Editing a nanobody against a DUF5339 domain-containing protein

The binder covered a largely helical surface of a DUF5339 domain-containing protein from Morganellaceae, where hydrophobic side chains lay among polar and charged ones. All structures and effects on binding described here came from computation, and none was measured.

Target sequence: MKRLLLAFCLTPVLAMAENAPLNISELANDYCEITGQTLSEAYSTNKTNSELTQATIAKLKSENVDLKQLETLESDLRQNLATAIDAIRSNKSNFANEADFQKSLNDSISACKLQTELLLNKS

Starting nanobody: QVQLAESGGGLVQPGGSLRLSCSASGGISDFPLMGWYRQAPGKQRELVASILGGFMVMTNYADSVKGRFTISRDNVEKRVYLEMNNLKPEDTAVYYCNAFRSGTHYWGQGTQVTVSS

The predicted pose of the binder on its target:
Amino acid sequence: MKRLLLAFCLTPVLAMAENAPLNISELANDYCEITGQTLSEAYSTNKTNSELTQATIAKLKSENVDLKQLETLESDLRQNLATAIDAIRSNKSNFANEADFQKSLNDSISACKLQTELLLNKS
Amino acid sequence: QVQLAESGGGLVQPGGSLRLSCSASGGISDFPLMGWYRQAPGKQRELVASILGGFMVMTNYADSVKGRFTISRDNVEKRVYLEMNNLKPEDTAVYYCNAFRSGTHYWGQGTQVTVSS
Repeated sequence: MKRLLLAFCLTPVLAMAENAPLNISELANDYCEITGQTLSEAYSTNKTNSELTQATIAKLKSENVDLKQLETLESDLRQNLATAIDAIRSNKSNFANEADFQKSLNDSISACKLQTELLLNKS
Repeated sequence: QVQLAESGGGLVQPGGSLRLSCSASGGISDFPLMGWYRQAPGKQRELVASILGGFMVMTNYADSVKGRFTISRDNVEKRVYLEMNNLKPEDTAVYYCNAFRSGTHYWGQGTQVTVSS
């Protein structure tokens, strides 16, 4: 006589982990750090706008950053990234050096995290 | 030493419009996030709208003002604006400009908006 008391009714740990409430701080951090890395690479590398944008979208998906929760269409994000990459490259002379750029970028990443958390907390 | 200055508040009838303006001493280019908060008597200060400028562009609105209010940032005039249309009595509050940089919030002194018949 075999017992079926295990396995079928109790996988609550994995289900609870997968159904955990949205971690607003983690989502804001992932979005803003991933997009921030793209802008850092726009300054420091010769990767094309298309290469950077495609890599950014792929990284956001692999880290499970849901753009719908951020009230953002993927097409709008692609356009915003492309515009930002071009602006950085056209205005590199506005920064004394890479450290100066990175300080400005870090301030922008901090602001992005706060803005994203404010957006997420109201819903 | 950062000083924010608000203007454009006043008394209007329901359905009316106002445009708030905010400037910062030394300009706004050093503040990647700026916005408007409001506080009505007996209530906590609440976000109305905020705008992320510079490299990472994003606007955010409280649900109660979506479709009626528009935040904008003008780097030439060095101002942040809040256009308020179709105003309602519940929009009555002191409106505060906020600027954010490097983990620090800077606040203006506030401008009164009163919507009354």

Numbering runs sequentially along each chain and follows no antibody scheme. Each step made one edit to the working design, the best binder found up to that point, and was judged against it. An edit was carried forward only where stated.

1. With V57L in CDR2, the binder was predicted to bind the target less well. Leucine, like valine, only grazed target N80, while the binder's neighbouring M56 lost its packing against target S108. The extra bulk gained nothing and may have disturbed the loop.

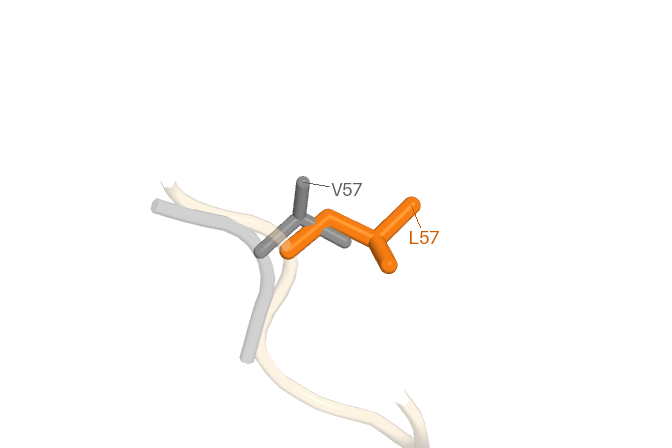
V57L, with no target residue close enough to draw; close-ups show the old side chain in gray, the new one in orange and target residues in blue. Throughout, dashed lines are the polar contacts of just the one model drawn; only those that persist from model to model count as bonds in the text.

2. The CDR2 variant F55Q was judged strongly detrimental to predicted binding. Phenylalanine had packed against a hydrophobic cluster of target L39, I88, F101 and L105. Glutamine instead hydrogen-bonded to target Y31 and lay against L77 and N80. The pose shifted, and the binder's framework lost its polar links to target K122 and E71. A polar amide was probably a poor match for the cluster.

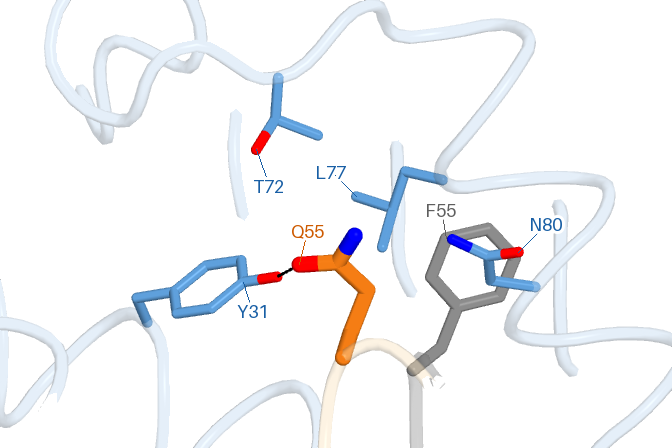
F55Q with target Y31, T72, L77 and N80, the old binder laid onto the new pose.

3. When the binder carried F55L, its predicted affinity held about steady. Leucine kept the packing against target I88 and L105, though not against L39 and F101. An aromatic ring thus appeared dispensable if a sizeable hydrophobic side chain took its place.

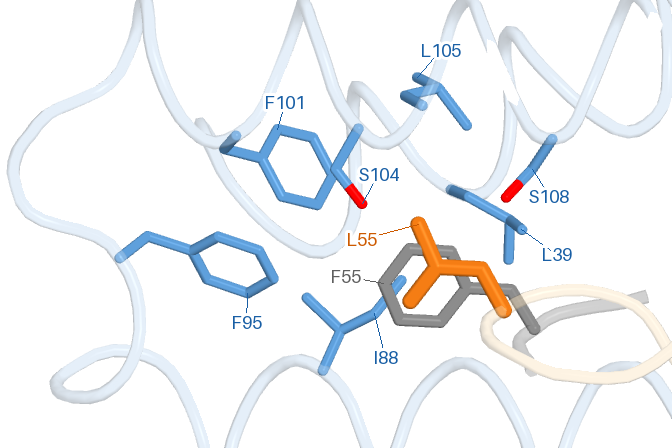
F55L with target L39, I88, F101, L105 and nearby residues.

4. Following L33R in CDR1, predicted binding was greatly reduced. Leucine had packed against target L114 and Q115. The variant had no reliable pose, so its contacts could not be read, but a long, charged side chain was plausibly hard to accommodate there.

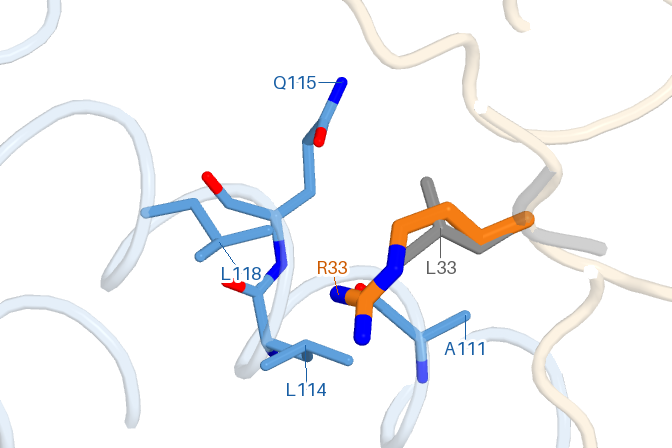
L33R with target A111, L114, Q115 and L118, the variant laid onto the earlier design's pose.

5. With F100Y in CDR3, the binder was expected to bind better. Tyrosine preserved the ring's packing on target A111 and L114 and added a hydrogen bond to S110. The hydroxyl apparently found a polar partner at no cost to the hydrophobic contact. This variant became the working design.

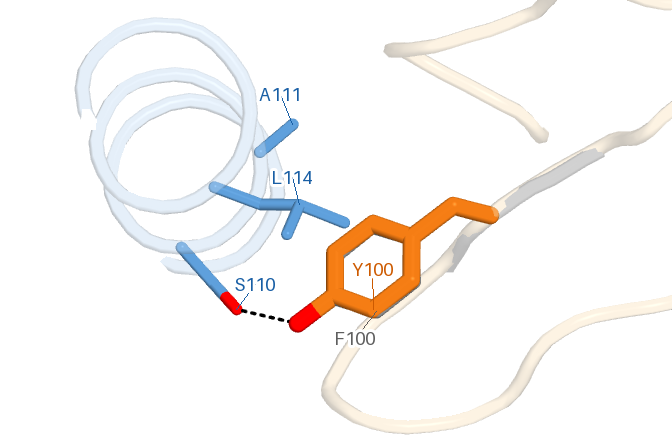
F100Y with target S110, A111 and L114.

6. The L33V variant proved strongly detrimental in the prediction. The packing of leucine on target L114 and Q115 vanished, and the binder adopted a different pose in which valine merely brushed target A87, N91 and N94. Hydrophobicity alone was evidently insufficient, perhaps because valine lacked the reach.

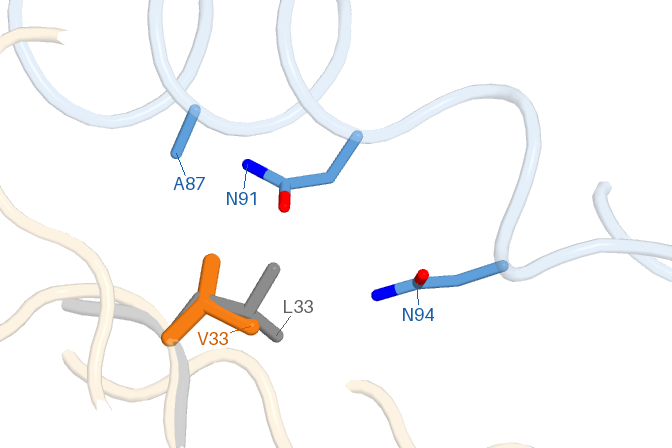
L33V with target A87, N91 and N94, the old binder laid onto the new pose.

7. Introducing T59P in CDR2 left the computed affinity about level. Both residues made only glancing contact with target Q115. Nearby, binder F55 gained target S108, and binder M56 gained target L81 while losing T35, I109 and C112. The loop seemed to tolerate proline's rigidity with some repacking.

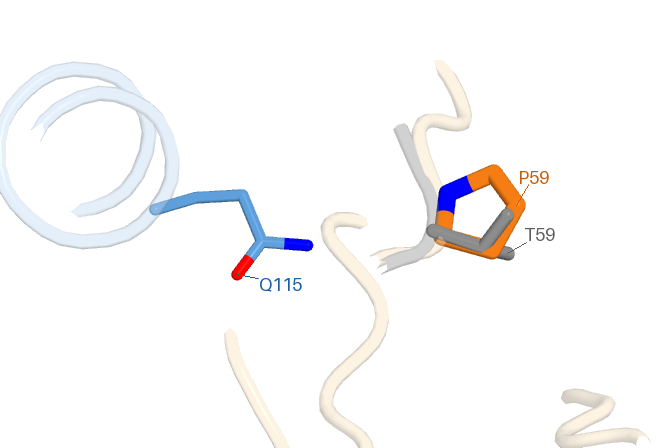
T59P with target Q115.

8. After Y100V, modelled binding fell sharply. Valine still packed on target L114 but lost A111 and the hydrogen bond to S110, and binder D63 came near the like-charged target E71. Since phenylalanine and tyrosine had both spanned A111 and L114, this site probably needed the breadth of a ring.

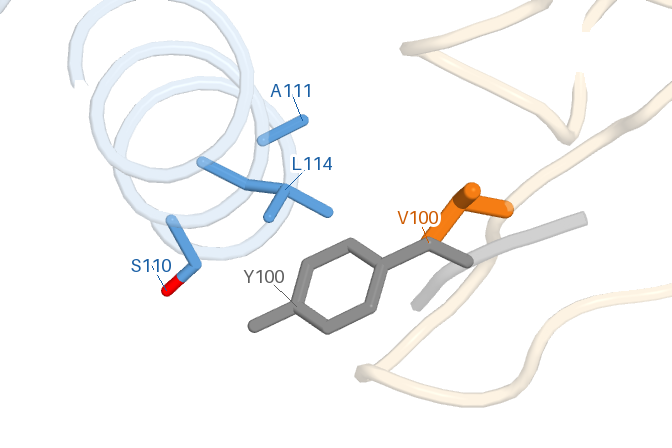
Y100V with target S110, A111 and L114.

9. With L52Q in CDR2, the binder was predicted to bind about equally well. Leucine had packed on target A111, C112 and Q115. Glutamine kept C112 and hydrogen-bonded to the backbone of target S108, which may have offset the lost packing. Binder F55 also gained target S108, while binder M56 lost target T35.

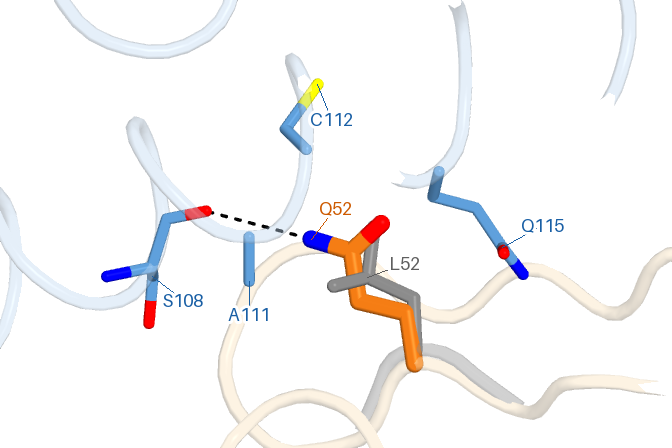
L52Q with target S108, A111, C112 and Q115.

10. The verdict on M58I in CDR2 was a large loss of predicted binding. Isoleucine retained the backbone hydrogen bond to target Q115 but lost methionine's packing on Y31 and Q115. Binder S50 lost its backbone hydrogen bond to Q115, and binder F55 and M56 lost target S104 and T35, respectively. Branching next to the backbone may have unsettled the loop.

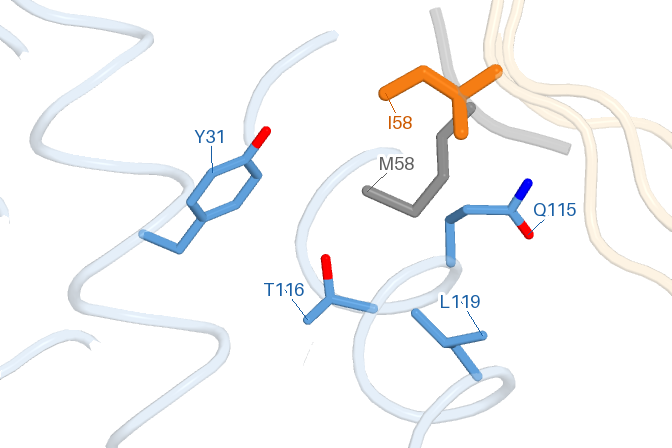
M58I with target Y31, Q115, T116 and L119.

11. When the binder carried P32A in CDR1, its expected affinity dropped steeply. Proline had packed against target D107, S108 and A111, which alanine scarcely reached. Contacts elsewhere were both gained and lost, with binder M58 no longer packing on target Q115. The proline ring probably supplied a close fit to the helix as well as loop rigidity.

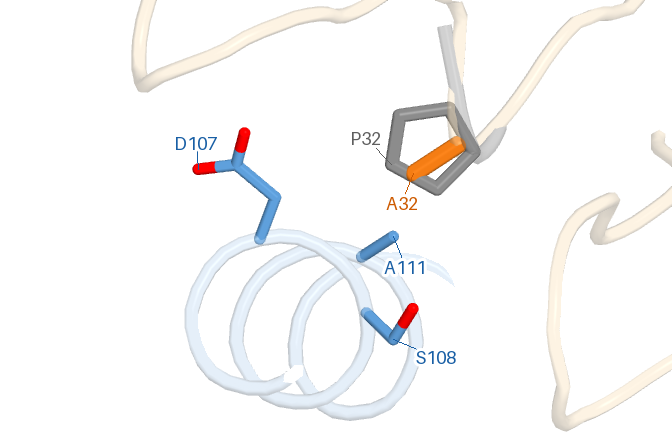
P32A with target D107, S108 and A111.

12. Following L33M, predicted binding was much weaker. Methionine packed on target L114 and Q115 just as leucine had, and binder V57 even gained a backbone hydrogen bond to target N80. The contacts did not explain the loss. Taken with arginine and valine, the result suggested that leucine's particular shape mattered.

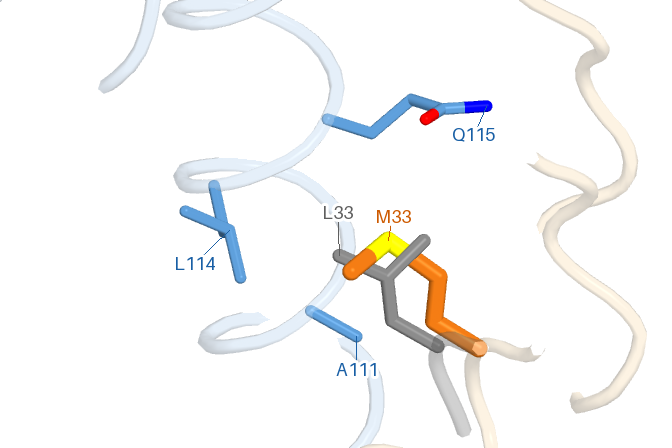
L33M with target A111, L114 and Q115.

13. With F55S, the binder was expected to bind far less well. In the working design, phenylalanine packed on target L39, I88, F95, F101, S104 and L105, whereas serine packed only on A84. Binder P32 also lost target D107, and binder M56 lost target I109. Small, polar serine presumably left the hydrophobic pocket unfilled.

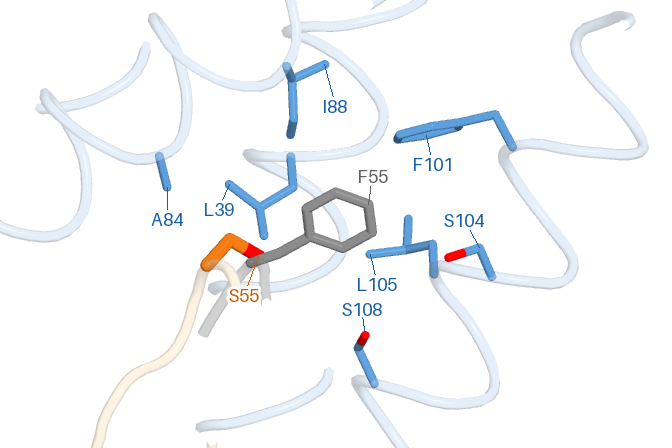
F55S with target L39, A84, I88, F101, L105 and nearby residues.

14. The CDR3 variant R101E was assessed as highly detrimental to modelled binding. Arginine had only skimmed target D107, but glutamate placed a negative charge beside that aspartate. Binder D63 also approached target E71, and the packing of binder P32 and M56 on the helix around target S108 thinned. Charge repulsion was the likely cause.

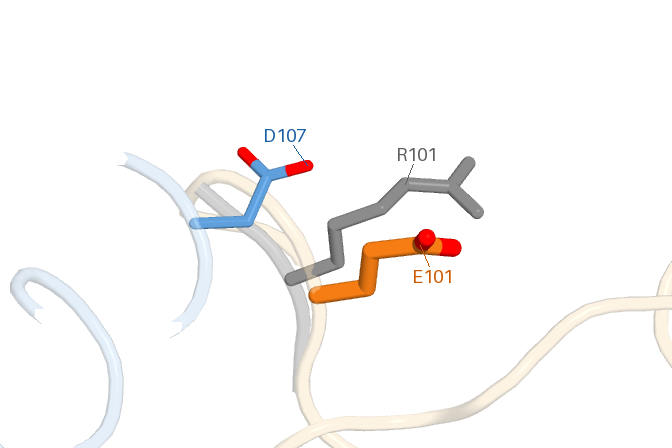
R101E with target D107.

15. On introducing F55Y, predicted affinity stayed about the same. Tyrosine kept target L39 and I88 and gained S108, while giving up F95, F101, S104 and L105. Its large ring apparently provided enough hydrophobic surface, although the hydroxyl formed no hydrogen bond to the target.

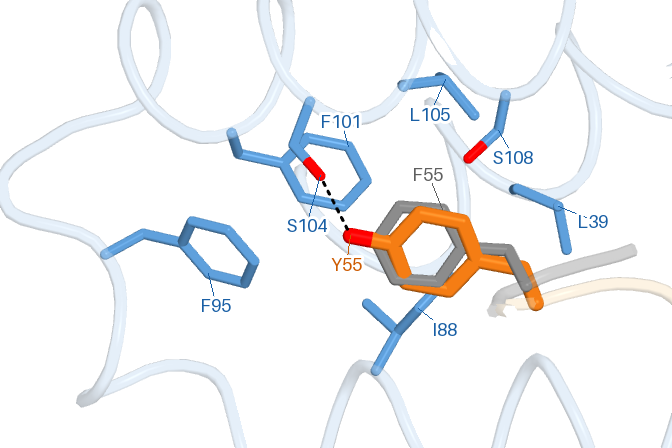
F55Y with target L39, I88, F95, F101, S108 and nearby residues.

16. After F55H, computed binding was greatly reduced. Histidine stayed near target L39, I88, F95 and F101 but touched them only lightly, where phenylalanine had packed. Its ring is smaller and more polar. Across the variants at this position, hydrophobic bulk seemed to count for more than aromaticity.

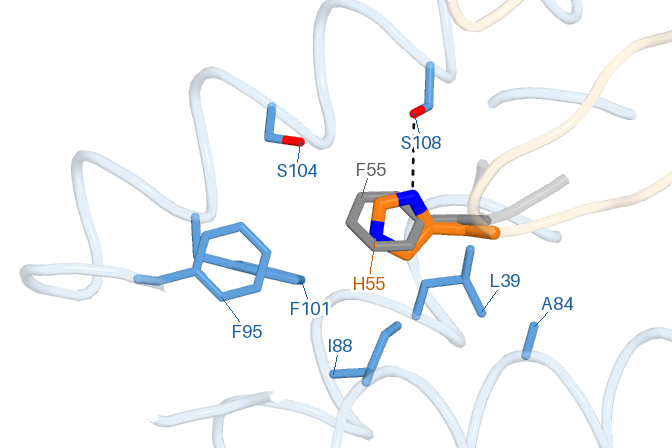
F55H with target L39, I88, F95, F101 and nearby residues.

17. With L52T, the binder was predicted to bind much worse. Threonine lost leucine's packing on target A111 and C112 and hardly reached Q115, while binder P32 lost target S108. Because glutamine had been tolerated, short reach or branching near the backbone was a likelier cause than polarity.

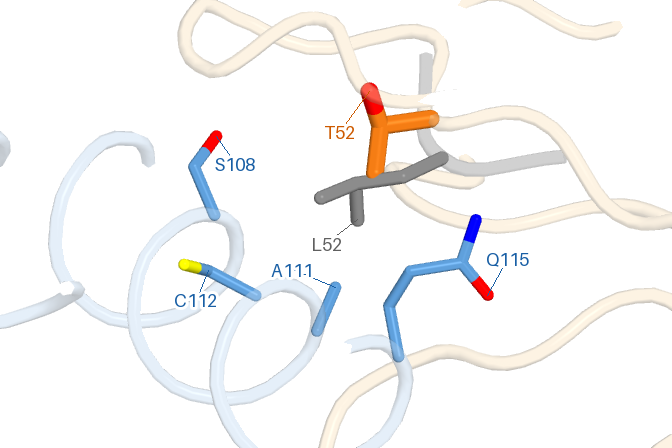
L52T with target S108, A111, C112 and Q115.

18. The V57T variant was judged beneficial to predicted binding. Valine had only grazed target N80, whereas threonine hydrogen-bonded to it through the backbone. Binder L33, F55 and M56 gained target A111, S108 and N80, respectively, although M56 lost I109 and C112. Similar to valine in shape but more polar, threonine may have helped the loop settle against the target. This variant became the working design.

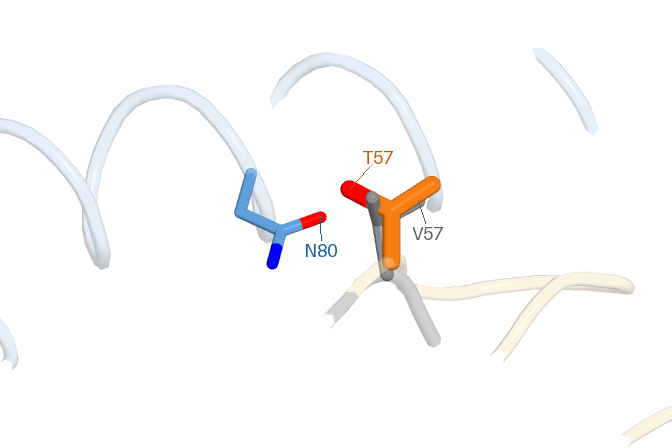
V57T with target N80.

19. When the binder carried M58R, its expected affinity was essentially unchanged. Arginine lost target Y31 but kept the packing and backbone hydrogen bond at Q115. It added packing on T116 and hydrogen bonds to Q115, T116 and the C112 backbone. Binder S50 lost its backbone bond to Q115 and binder M56 lost target T35, so gains and losses may have cancelled.

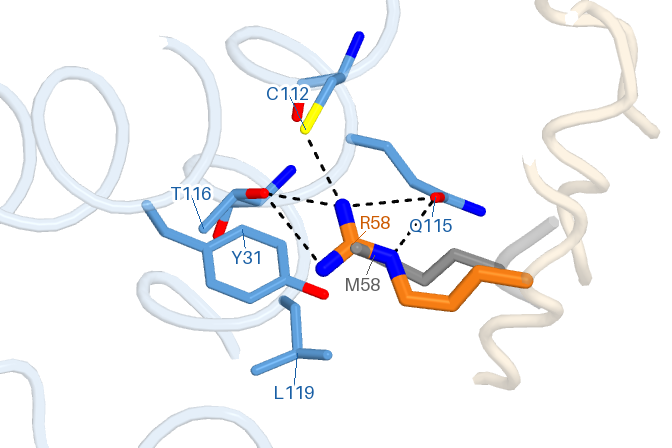
M58R with target Y31, C112, Q115, T116 and L119.

The best design overall carried V57T+F100Y. It was predicted to bind far better than the starting nanobody, and its modelled interface was a confident one.

Final design: QVQLAESGGGLVQPGGSLRLSCSASGGISDFPLMGWYRQAPGKQRELVASILGGFMTMTNYADSVKGRFTISRDNVEKRVYLEMNNLKPEDTAVYYCNAYRSGTHYWGQGTQVTVSS

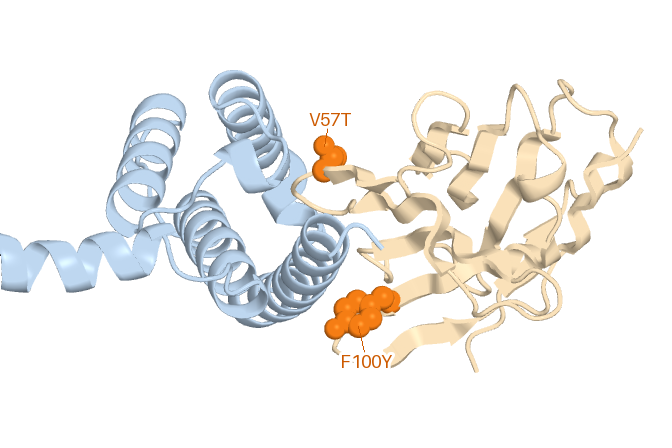
The whole final complex, with the target in pale blue, the binder in pale orange and the side chains that differ from the start as orange spheres.

The predictions favored a binder that filled the target's hydrophobic pocket around L39, I88, F101 and L105 and fitted closely along the helix from D107 to L119. The pocket called for hydrophobic bulk at binder position 55, where phenylalanine, leucine and tyrosine served about equally. Along the helix, the preferred binder residues were proline at 32, leucine at 33 and tyrosine at 100, whose ring covered target A111 and L114 while its hydroxyl reached S110. Position 52 accepted leucine or glutamine and position 58 methionine or arginine, all long enough to lie against the target. Threonine was preferred at 57, beside target N80. Binder S50 and M56 and framework L47, N60 and K66 also contacted the target but were never varied.

The predictions disfavored small or strongly polar residues at binder position 55, side chains branched next to the backbone at 33, 52, 58 and 100, alanine at 32 and leucine at 57. They also argued against a negative charge at binder position 101, next to target D107, and against every replacement tried for binder L33.